The starting design was a nanobody (VHH) that sat with all three CDR loops against a mostly helical face of its target, a DUF2089 domain-containing protein.

Target sequence: MIKEWNELTRLTGGAALVVERVRLAESGIAIEGEFAPPVLATLSAEDQVFIMAFIGAHGSIKDMERLFGISYPTVKNRLDKLANRLKMVEFEAMPRPAADSSKDVLEMLERGEISADEAVRRLE

Starting design: EVQLVESGGGVVQPGGSLRLSCAASGFRLIFFNMYWYRQAAGIERELIASIDVFGDTSYADSVKGRFTISRDNSENTMYLQMNSLRAEDTGLYYCVKYNPFLDPGDERGTVWGQGTLVTVSS

Folding the sequences together gives this model.
């Protein structure tokens, strides 16, 4: 019986793992070596579900607050911890897109890319 | 507000069955590991069943094969089906949510229901 990966995570308590043997399910060919599992596979089940919910909410922190019953700073803090754990580029060090500035909004209005009502909403 | 409310407790004869419910509000139950604890008089609370975010279950040896934990996302409710009840199953049953996203020691990190009483007597 093939068991789900999270049973292994539970048994090992999140300890660092080395995968020594895999078998191709169809052919039965076995590959032996020393492989590190993907970083995403090392996450707790709760963190995996948190990420899946974040993707399902299309990045809406407000939805995450509602779904998880937690505050905005708590959602932000958890996202920051996950980014660090996954060794991702720090997003706060990235420059904000110019599209969020008053200059960009006015240029978009001039080009007809947004309506006057939309431009007012973005500037407020 | 985050709340858990248990129901379904009562008086039952040995060998009988009960189904406990734990209704959650203020959050979606399926995003958290959920737990059932029980407490008999004069004894520390005992973890008896758990269900993780992927639906995998675990049970204390004292209840394995007799109790089944489950959940229903549409009702935002967790259940404990208790079969083949024994006198030693008498106690106050609590559902518990632990929030792994808060700092250790945050009072909001663990939420307990008020409990529902199960009495198994002849």
């Amino acid at each position: 019986m093939i068991k789900e990966w999270n049973e292994l995570t539970r048994l090992t308590g999140g300890a660092a793992l080395v995968v020594e043997r895999v078998r191709l399910a169809e052919s039965g060919i076995a590959i032996e070596g020393e492989f590190a599992p993907p970083v995403l596979a090392t996450l707790s089940a709760e963190d995996q579900v948190f990420i899946m919910a974040f993707i399902g909410a299309h990045g809406s922190i407000k939805d995450m607050e509602r779904l998880f019953g937690i505050s905005y700073p708590t959602v932000k803090n958890r996202l920051d911890k996950l980014a660090n754990r996954l060794k991702m580029v720090e997003f706060e060090a990235m420059p904000r897109p110019a599209a969020d500035s008053s200059k960009d909004v006015l240029e978009m209005l001039e080009r007809g890319e947004i309506s006057a009502d939309e431009a007012v909403r973005r500037l407020e | 507000e985050v709340q858990l409310v248990e129901s379904g407790g009562g008086v039952v004869q040995p060998g009988g069955s009960l189904r406990l419910s734990c209704a959650a509000s203020g959050f979606r139950l399926i995003f958290f590991n959920m737990y059932w604890y029980r407490q008999a008089a004069g004894i520390e609370r005992e973890l008896i069943a758990s269900i993780d975010v992927f639906g995998d279950t675990s049970y204390a040896d004292s209840v394995k094969g007799r109790f089944t934990i489950s959940r229903d996302n549409s009702e935002n409710t967790m259940y404990l089906q208790m079969n083949s009840l024994r006198a030693e199953d008498t106690g106050l049953y609590y559902c518990v949510k632990y929030n792994p996203f808060l700092d250790p020691g945050d009072e909001r990190g663990t939420v307990w229901g008020q409990g529902t009483l199960v009495t198994v007597s002849s």

Numbering runs sequentially along each chain, not by an antibody scheme. All structures and outcomes here came from computational prediction, and none was measured.

The binder's F27, F31, F32 and F101 gathered around target F68, while the backbone of binder R28 hydrogen-bonded to that of target L67. Binder N33 and P100 met target E46. In CDR2, V53 and F54 lay against target A45 and V49, and D52 and D56 formed salt bridges with target R10. Each trial edited the baseline, the best design up to that point.

Trial 1 made F101H in CDR3, where the phenylalanine touched target E46, F50, F68 and R78. The calculation disfavored it. The variant could not be placed reliably, but a smaller, more polar ring probably suited the two target phenylalanines less well.

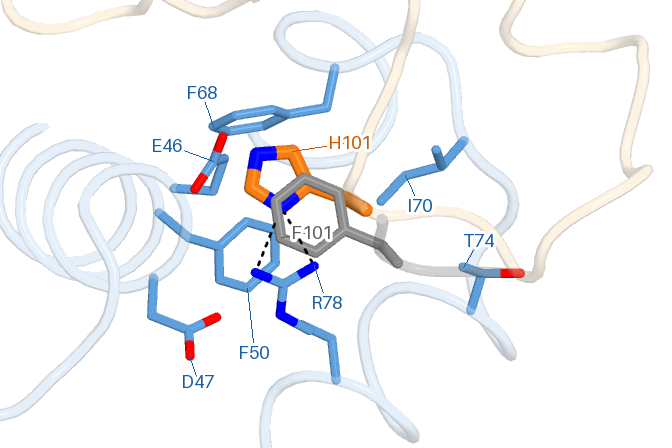
F101H near target F50, F68 and R78, with the old side chain gray, the new one orange and target residues blue. Throughout, dashed lines are the polar contacts of just the one model drawn; the text follows the consensus of the predictions, so the two can differ.

Trial 2 made F54L in CDR2, replacing a ring that lay across target N6, A45, Q48, V49 and M52. The edit was favored and entered the baseline. Leucine kept only the contacts with N6 and A45, so the contacts did not explain the gain.

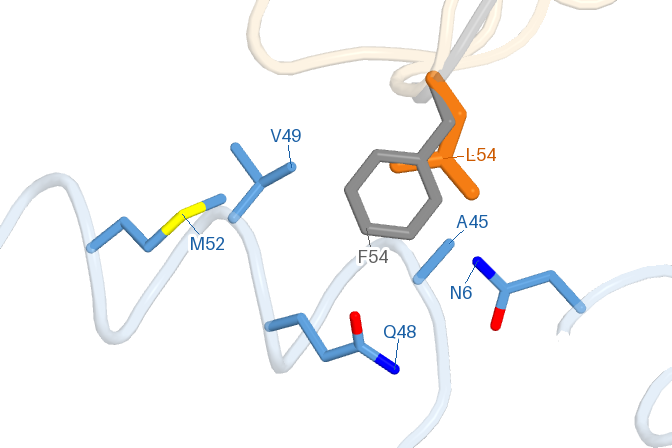
F54L with target N6, A45, Q48, V49 and M52.

In trial 3, N33W replaced a CDR1 asparagine that hydrogen-bonded to target E46. This was disfavored. Tryptophan also bonded to E46 and reached target R10, but binder F27 lost target F68 and binder R28 lost target L67. The bulky ring may have displaced CDR1, at a cost that new CDR3 contacts did not repay.

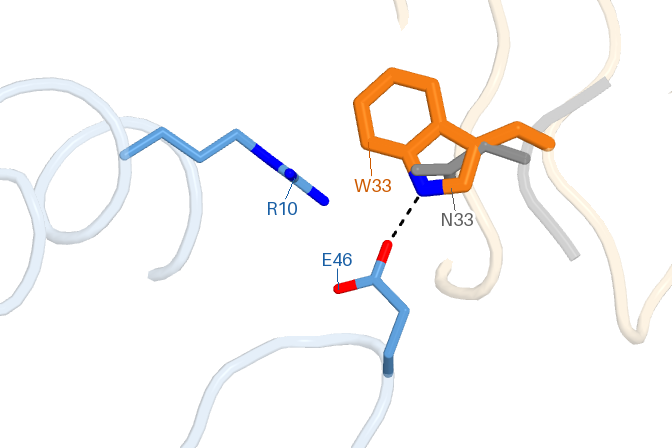
N33W with target R10 and E46.

Trial 4 put G26E into CDR1, where glycine only grazed target R66 and G69. The calculation disfavored the glutamate. No dependable pose emerged, leaving poor tolerance of its size or charge as a guess.

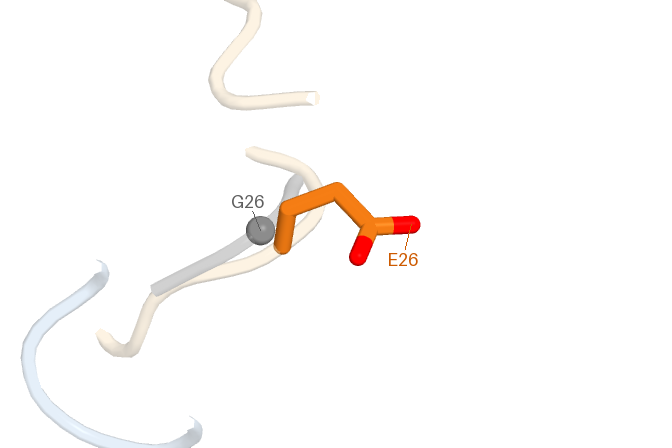
G26E, with the variant laid onto the earlier design's pose.

Trial 5 made D52F in CDR2, at an aspartate that formed a salt bridge with target R10. It was favored by the calculation and carried forward. The phenylalanine rested against R10, plausibly because an aromatic face can pair with arginine's flat, charged end without the cost of stripping water from a carboxylate.

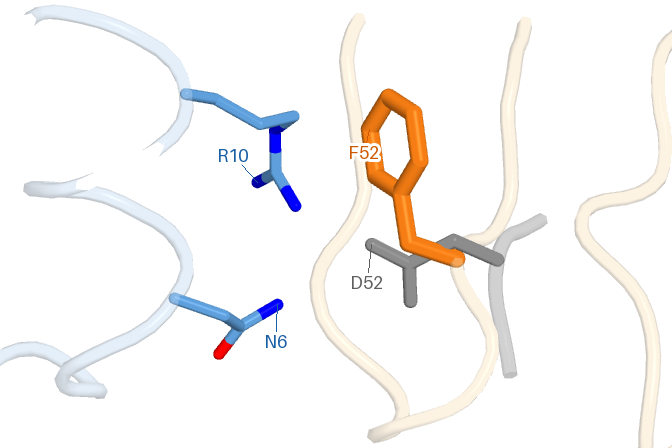
D52F with target N6 and R10.

Trial 6 combined D56Y and F101Q. Binder D56 hydrogen-bonded to target N6 and paired with R10, though it lay against the like-charged E7; binder F101 touched target F50, F68 and R78. The pair was disfavored. Tyrosine kept only the E7 contact, and glutamine merely brushed R78. Losing either the salt bridge or the aromatic packing could have been responsible.

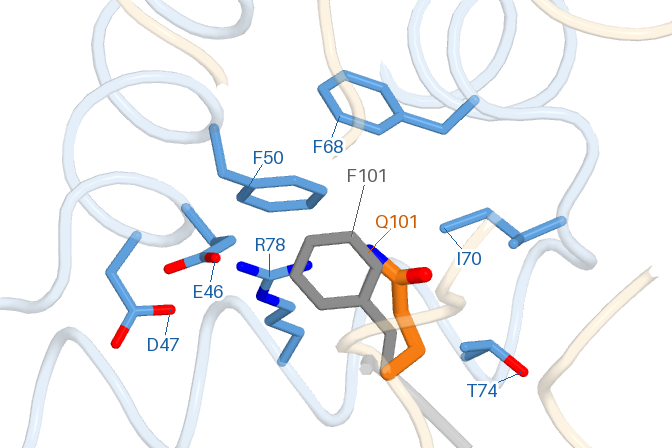
F101Q near target F50, F68 and R78.

Trial 7 paired R28I, at the residue holding target L67, with F52D, at the ring resting on target R10. The calculation disfavored the combination. Isoleucine preserved both the backbone bond and the packing with L67, and aspartate restored the salt bridge. Given trial 5, position 52 was the likelier cause, although R28I was not tested alone.

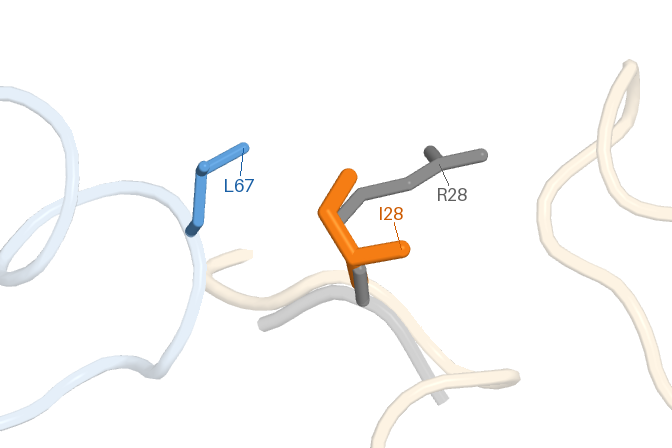
R28I with target L67.

In trial 8, F27M changed a CDR1 ring that leaned on target F68. It was strongly disfavored. Methionine found no lasting contact, and neighboring R28 lost its backbone bond and packing with target L67. The ring therefore seemed to hold this stretch of loop in place, which a flexible side chain apparently could not.

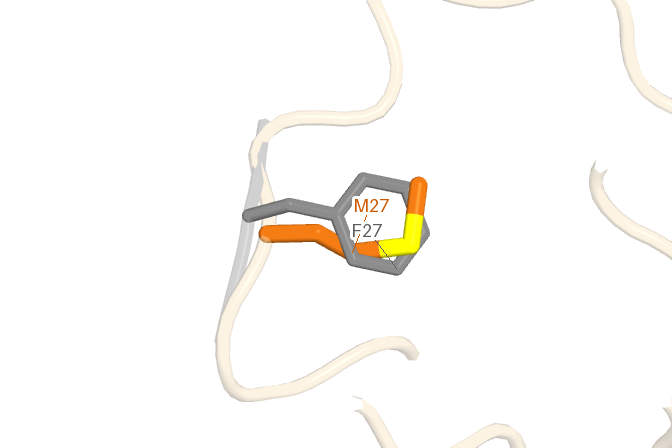
F27M, with the old binder laid onto the new pose.

Trial 9 joined D56Y, at the aspartate contacting target N6, E7 and R10, to P100E, at a CDR3 proline lying against target E46. This variant was disfavored. Tyrosine touched only E7, and the new glutamate sat near the negative charge of E46. Repulsion and the lost polar bonds were both plausible causes.

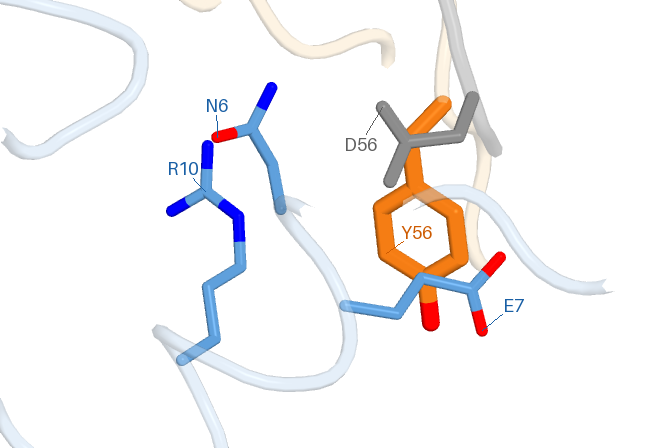
D56Y with target N6, E7 and R10.

Trial 10 made N33S, shortening the side chain that hydrogen-bonded to target E46. The calculation was essentially indifferent, and the baseline kept asparagine. Serine also bonded to E46, suggesting that a small donor was enough.

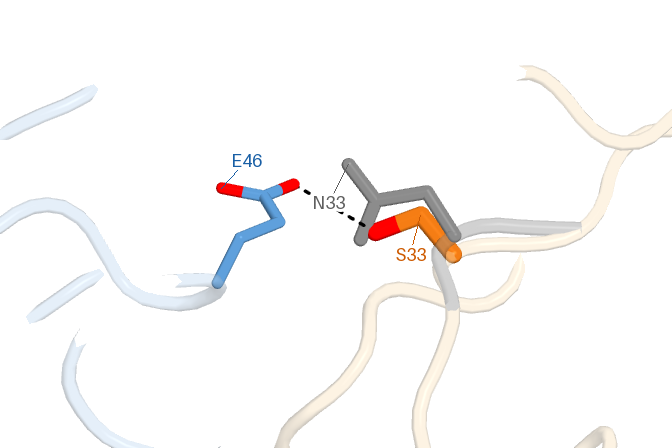
N33S with target E46.

Trial 11 made F52E at the ring that lay against target R10. Glutamate was disfavored. It formed a salt bridge with R10, but binder F27 and R28 lost their hold on target F68 and L67. Both acids had now fared worse than phenylalanine, suggesting that packing mattered more than charge pairing at this position.

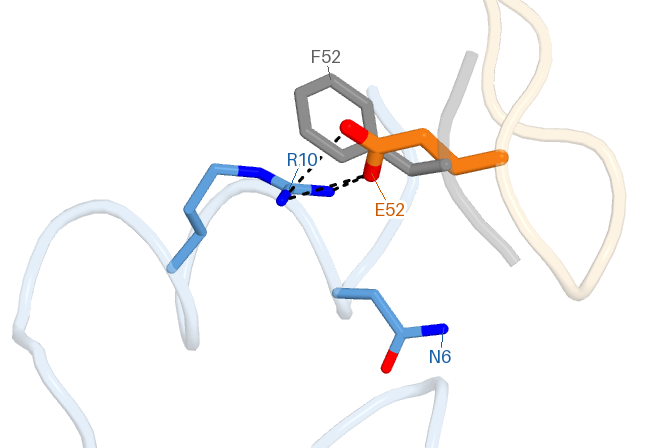
F52E with target N6 and R10.

In trial 12, F27D put an acid in place of the ring contacting target F68. The calculation disfavored it by a wide margin. Aspartate made no stable contact, binder R28 came away from target L67, and binder F32 lost F68. As with methionine, removing the ring appeared to loosen CDR1 beyond the edited site.

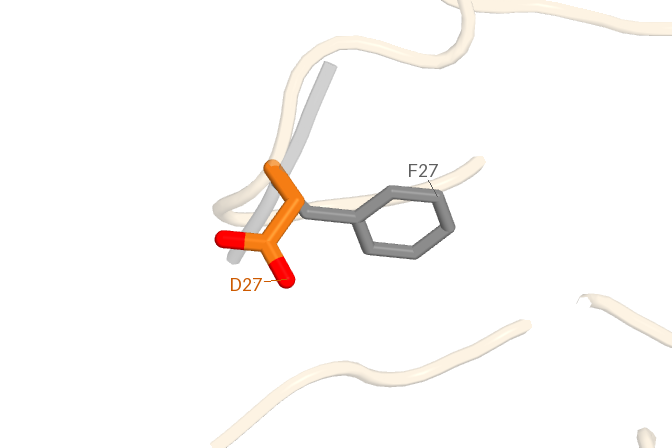
F27D, with the old binder laid onto the new pose.

Trial 13 made L102Q in CDR3, where leucine just reached target T74. It was neither favored nor disfavored, and was not kept. Glutamine had no consistent partner. Binder F101 gained target I70 and T74, and binder D103 bonded to T74, but binder P100 lost target E46; these shifts may have cancelled out.

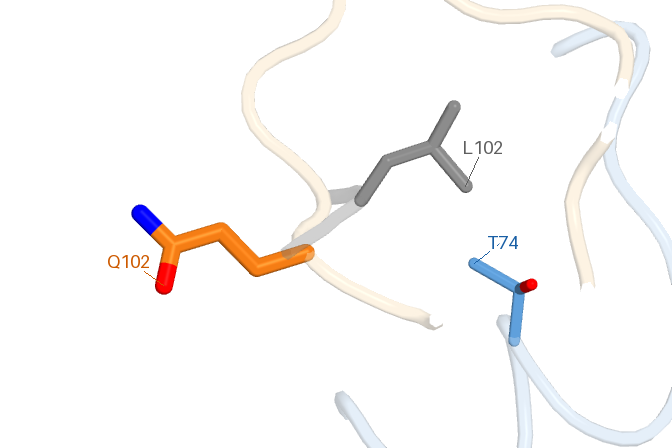
L102Q with target T74.

Trial 14 combined L102A and T110L in CDR3, where the leucine skimmed target T74 and the threonine had no regular target contact. The calculation favored the pair, and both joined the baseline. Neither new residue engaged the target steadily, but binder F101 added target I70 and T74, this time with P100 keeping its contact. An indirect effect on loop shape was plausible, though it could not be assigned to either edit.

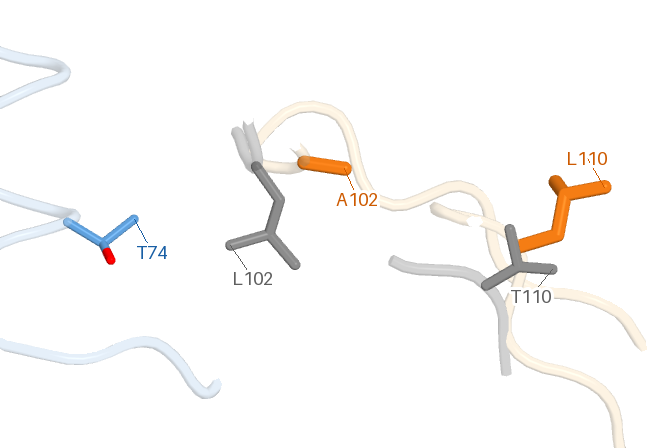
L102A and T110L with target T74.

Trial 15 made G26P, at a glycine in glancing contact with target R66, F68 and G69. Proline was disfavored. It made no persistent contact, and binder L54 lost target N6, although binder D103 gained a bond to target T74. Its rigid backbone may have fitted the start of CDR1 poorly.

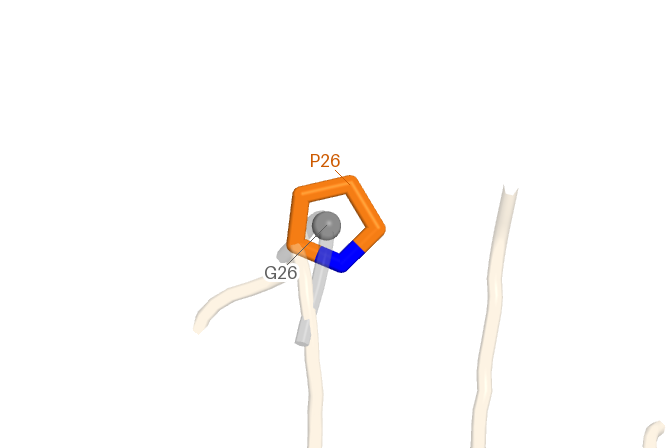
G26P, with the old binder laid onto the new pose.

Trial 16 tried G26N at the same lightly touching glycine. The calculation rated it about level with the baseline, which stayed unchanged. Asparagine still grazed target R66 and G69. It may have been tolerated because it adopts glycine-like backbone angles more readily than glutamate or proline.

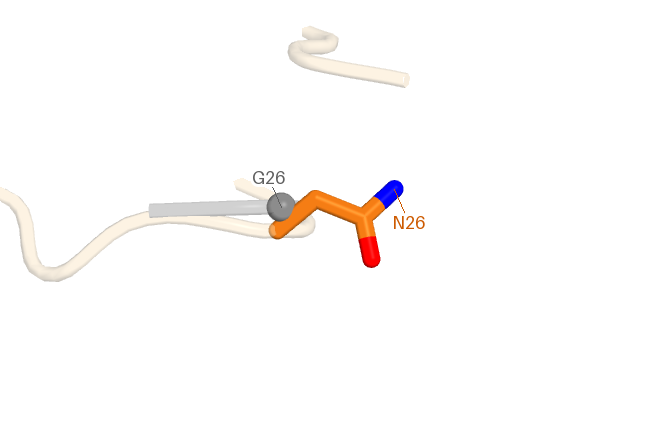
G26N in the binder's CDR1.

Trial 17 combined R28I and N33D, at residues hydrogen-bonded to target L67 and E46 respectively. Together they were disfavored. Isoleucine retained the L67 contacts, whereas aspartate replaced the bond to E46 with a close approach of like charges. That repulsion was the likelier cause, though neither edit was isolated.

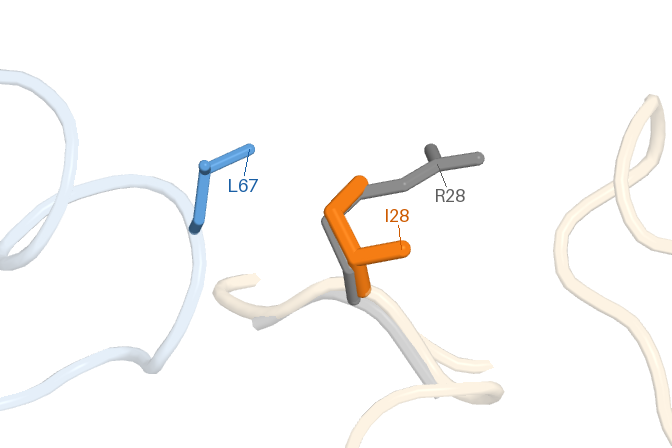
R28I beside target L67.

Trial 18 paired N33S with L54F; the asparagine bonded to target E46, and the leucine touched target N6, A45 and V49. The calculation favored this variant, making it the baseline. Serine kept the bond, phenylalanine added target Q48 and M52, and binder Y98 came against E46. Serine alone had been neutral and leucine had earlier beaten phenylalanine, so the gain probably depended on the pairing or on edits adopted in between.

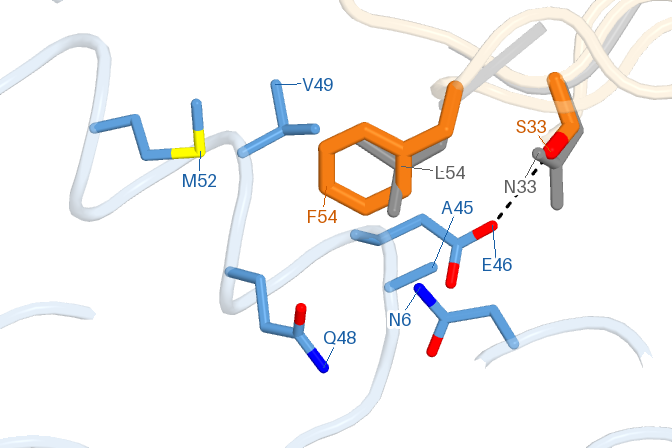
L54F and N33S with target N6, A45, E46, Q48, V49 and M52.

The trial 18 variant was the best overall, differing from the start by N33S, D52F, L102A and T110L. The calculation strongly favored it over the starting design, although its predicted interface was only moderately confident.

Final design: EVQLVESGGGVVQPGGSLRLSCAASGFRLIFFSMYWYRQAAGIERELIASIFVFGDTSYADSVKGRFTISRDNSENTMYLQMNSLRAEDTGLYYCVKYNPFADPGDERGLVWGQGTLVTVSS

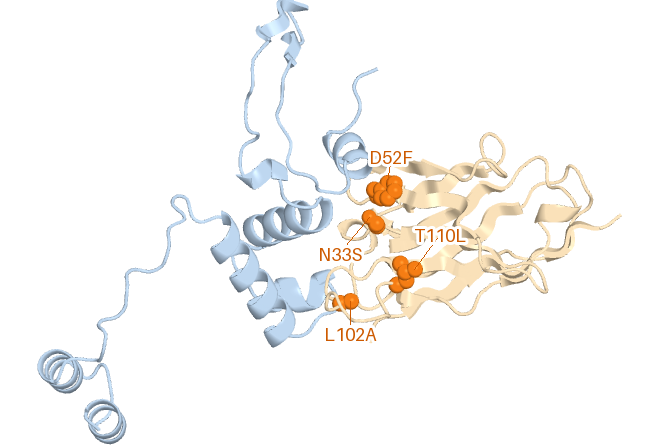
The whole final complex, with the target pale blue, the binder pale orange and side chains that differ from the start as orange spheres.

Taken together, the predictions favored a binder that surrounded target F68 with aromatic rings. Binder F27 was the clearest requirement, since both replacements were strongly disfavored. Binder F101, spanning target F50, F68, I70, T74 and R78, also did best as phenylalanine; binder F31 and F32 belonged to the same cluster but were never varied. Every variant seen to lose the backbone bond between binder position 28 and target L67 was disfavored.

At target R10, the predictions preferred phenylalanine to an acid at binder position 52. Binder D56 supplied the salt bridge, though its replacement was tested only alongside other edits. Target E46 was best met by a small, neutral hydrogen-bond donor, serine or asparagine, at binder position 33. Position 54 covered target A45 and its neighbors with leucine or phenylalanine, the preference depending on context, and binder A102 and L110 were favored as a pair. The predictions argued against acids at binder positions 33 and 100 near target E46, tryptophan at 33, polar replacements at 101, glutamate or proline at 26 and, above all, losing the ring at 27.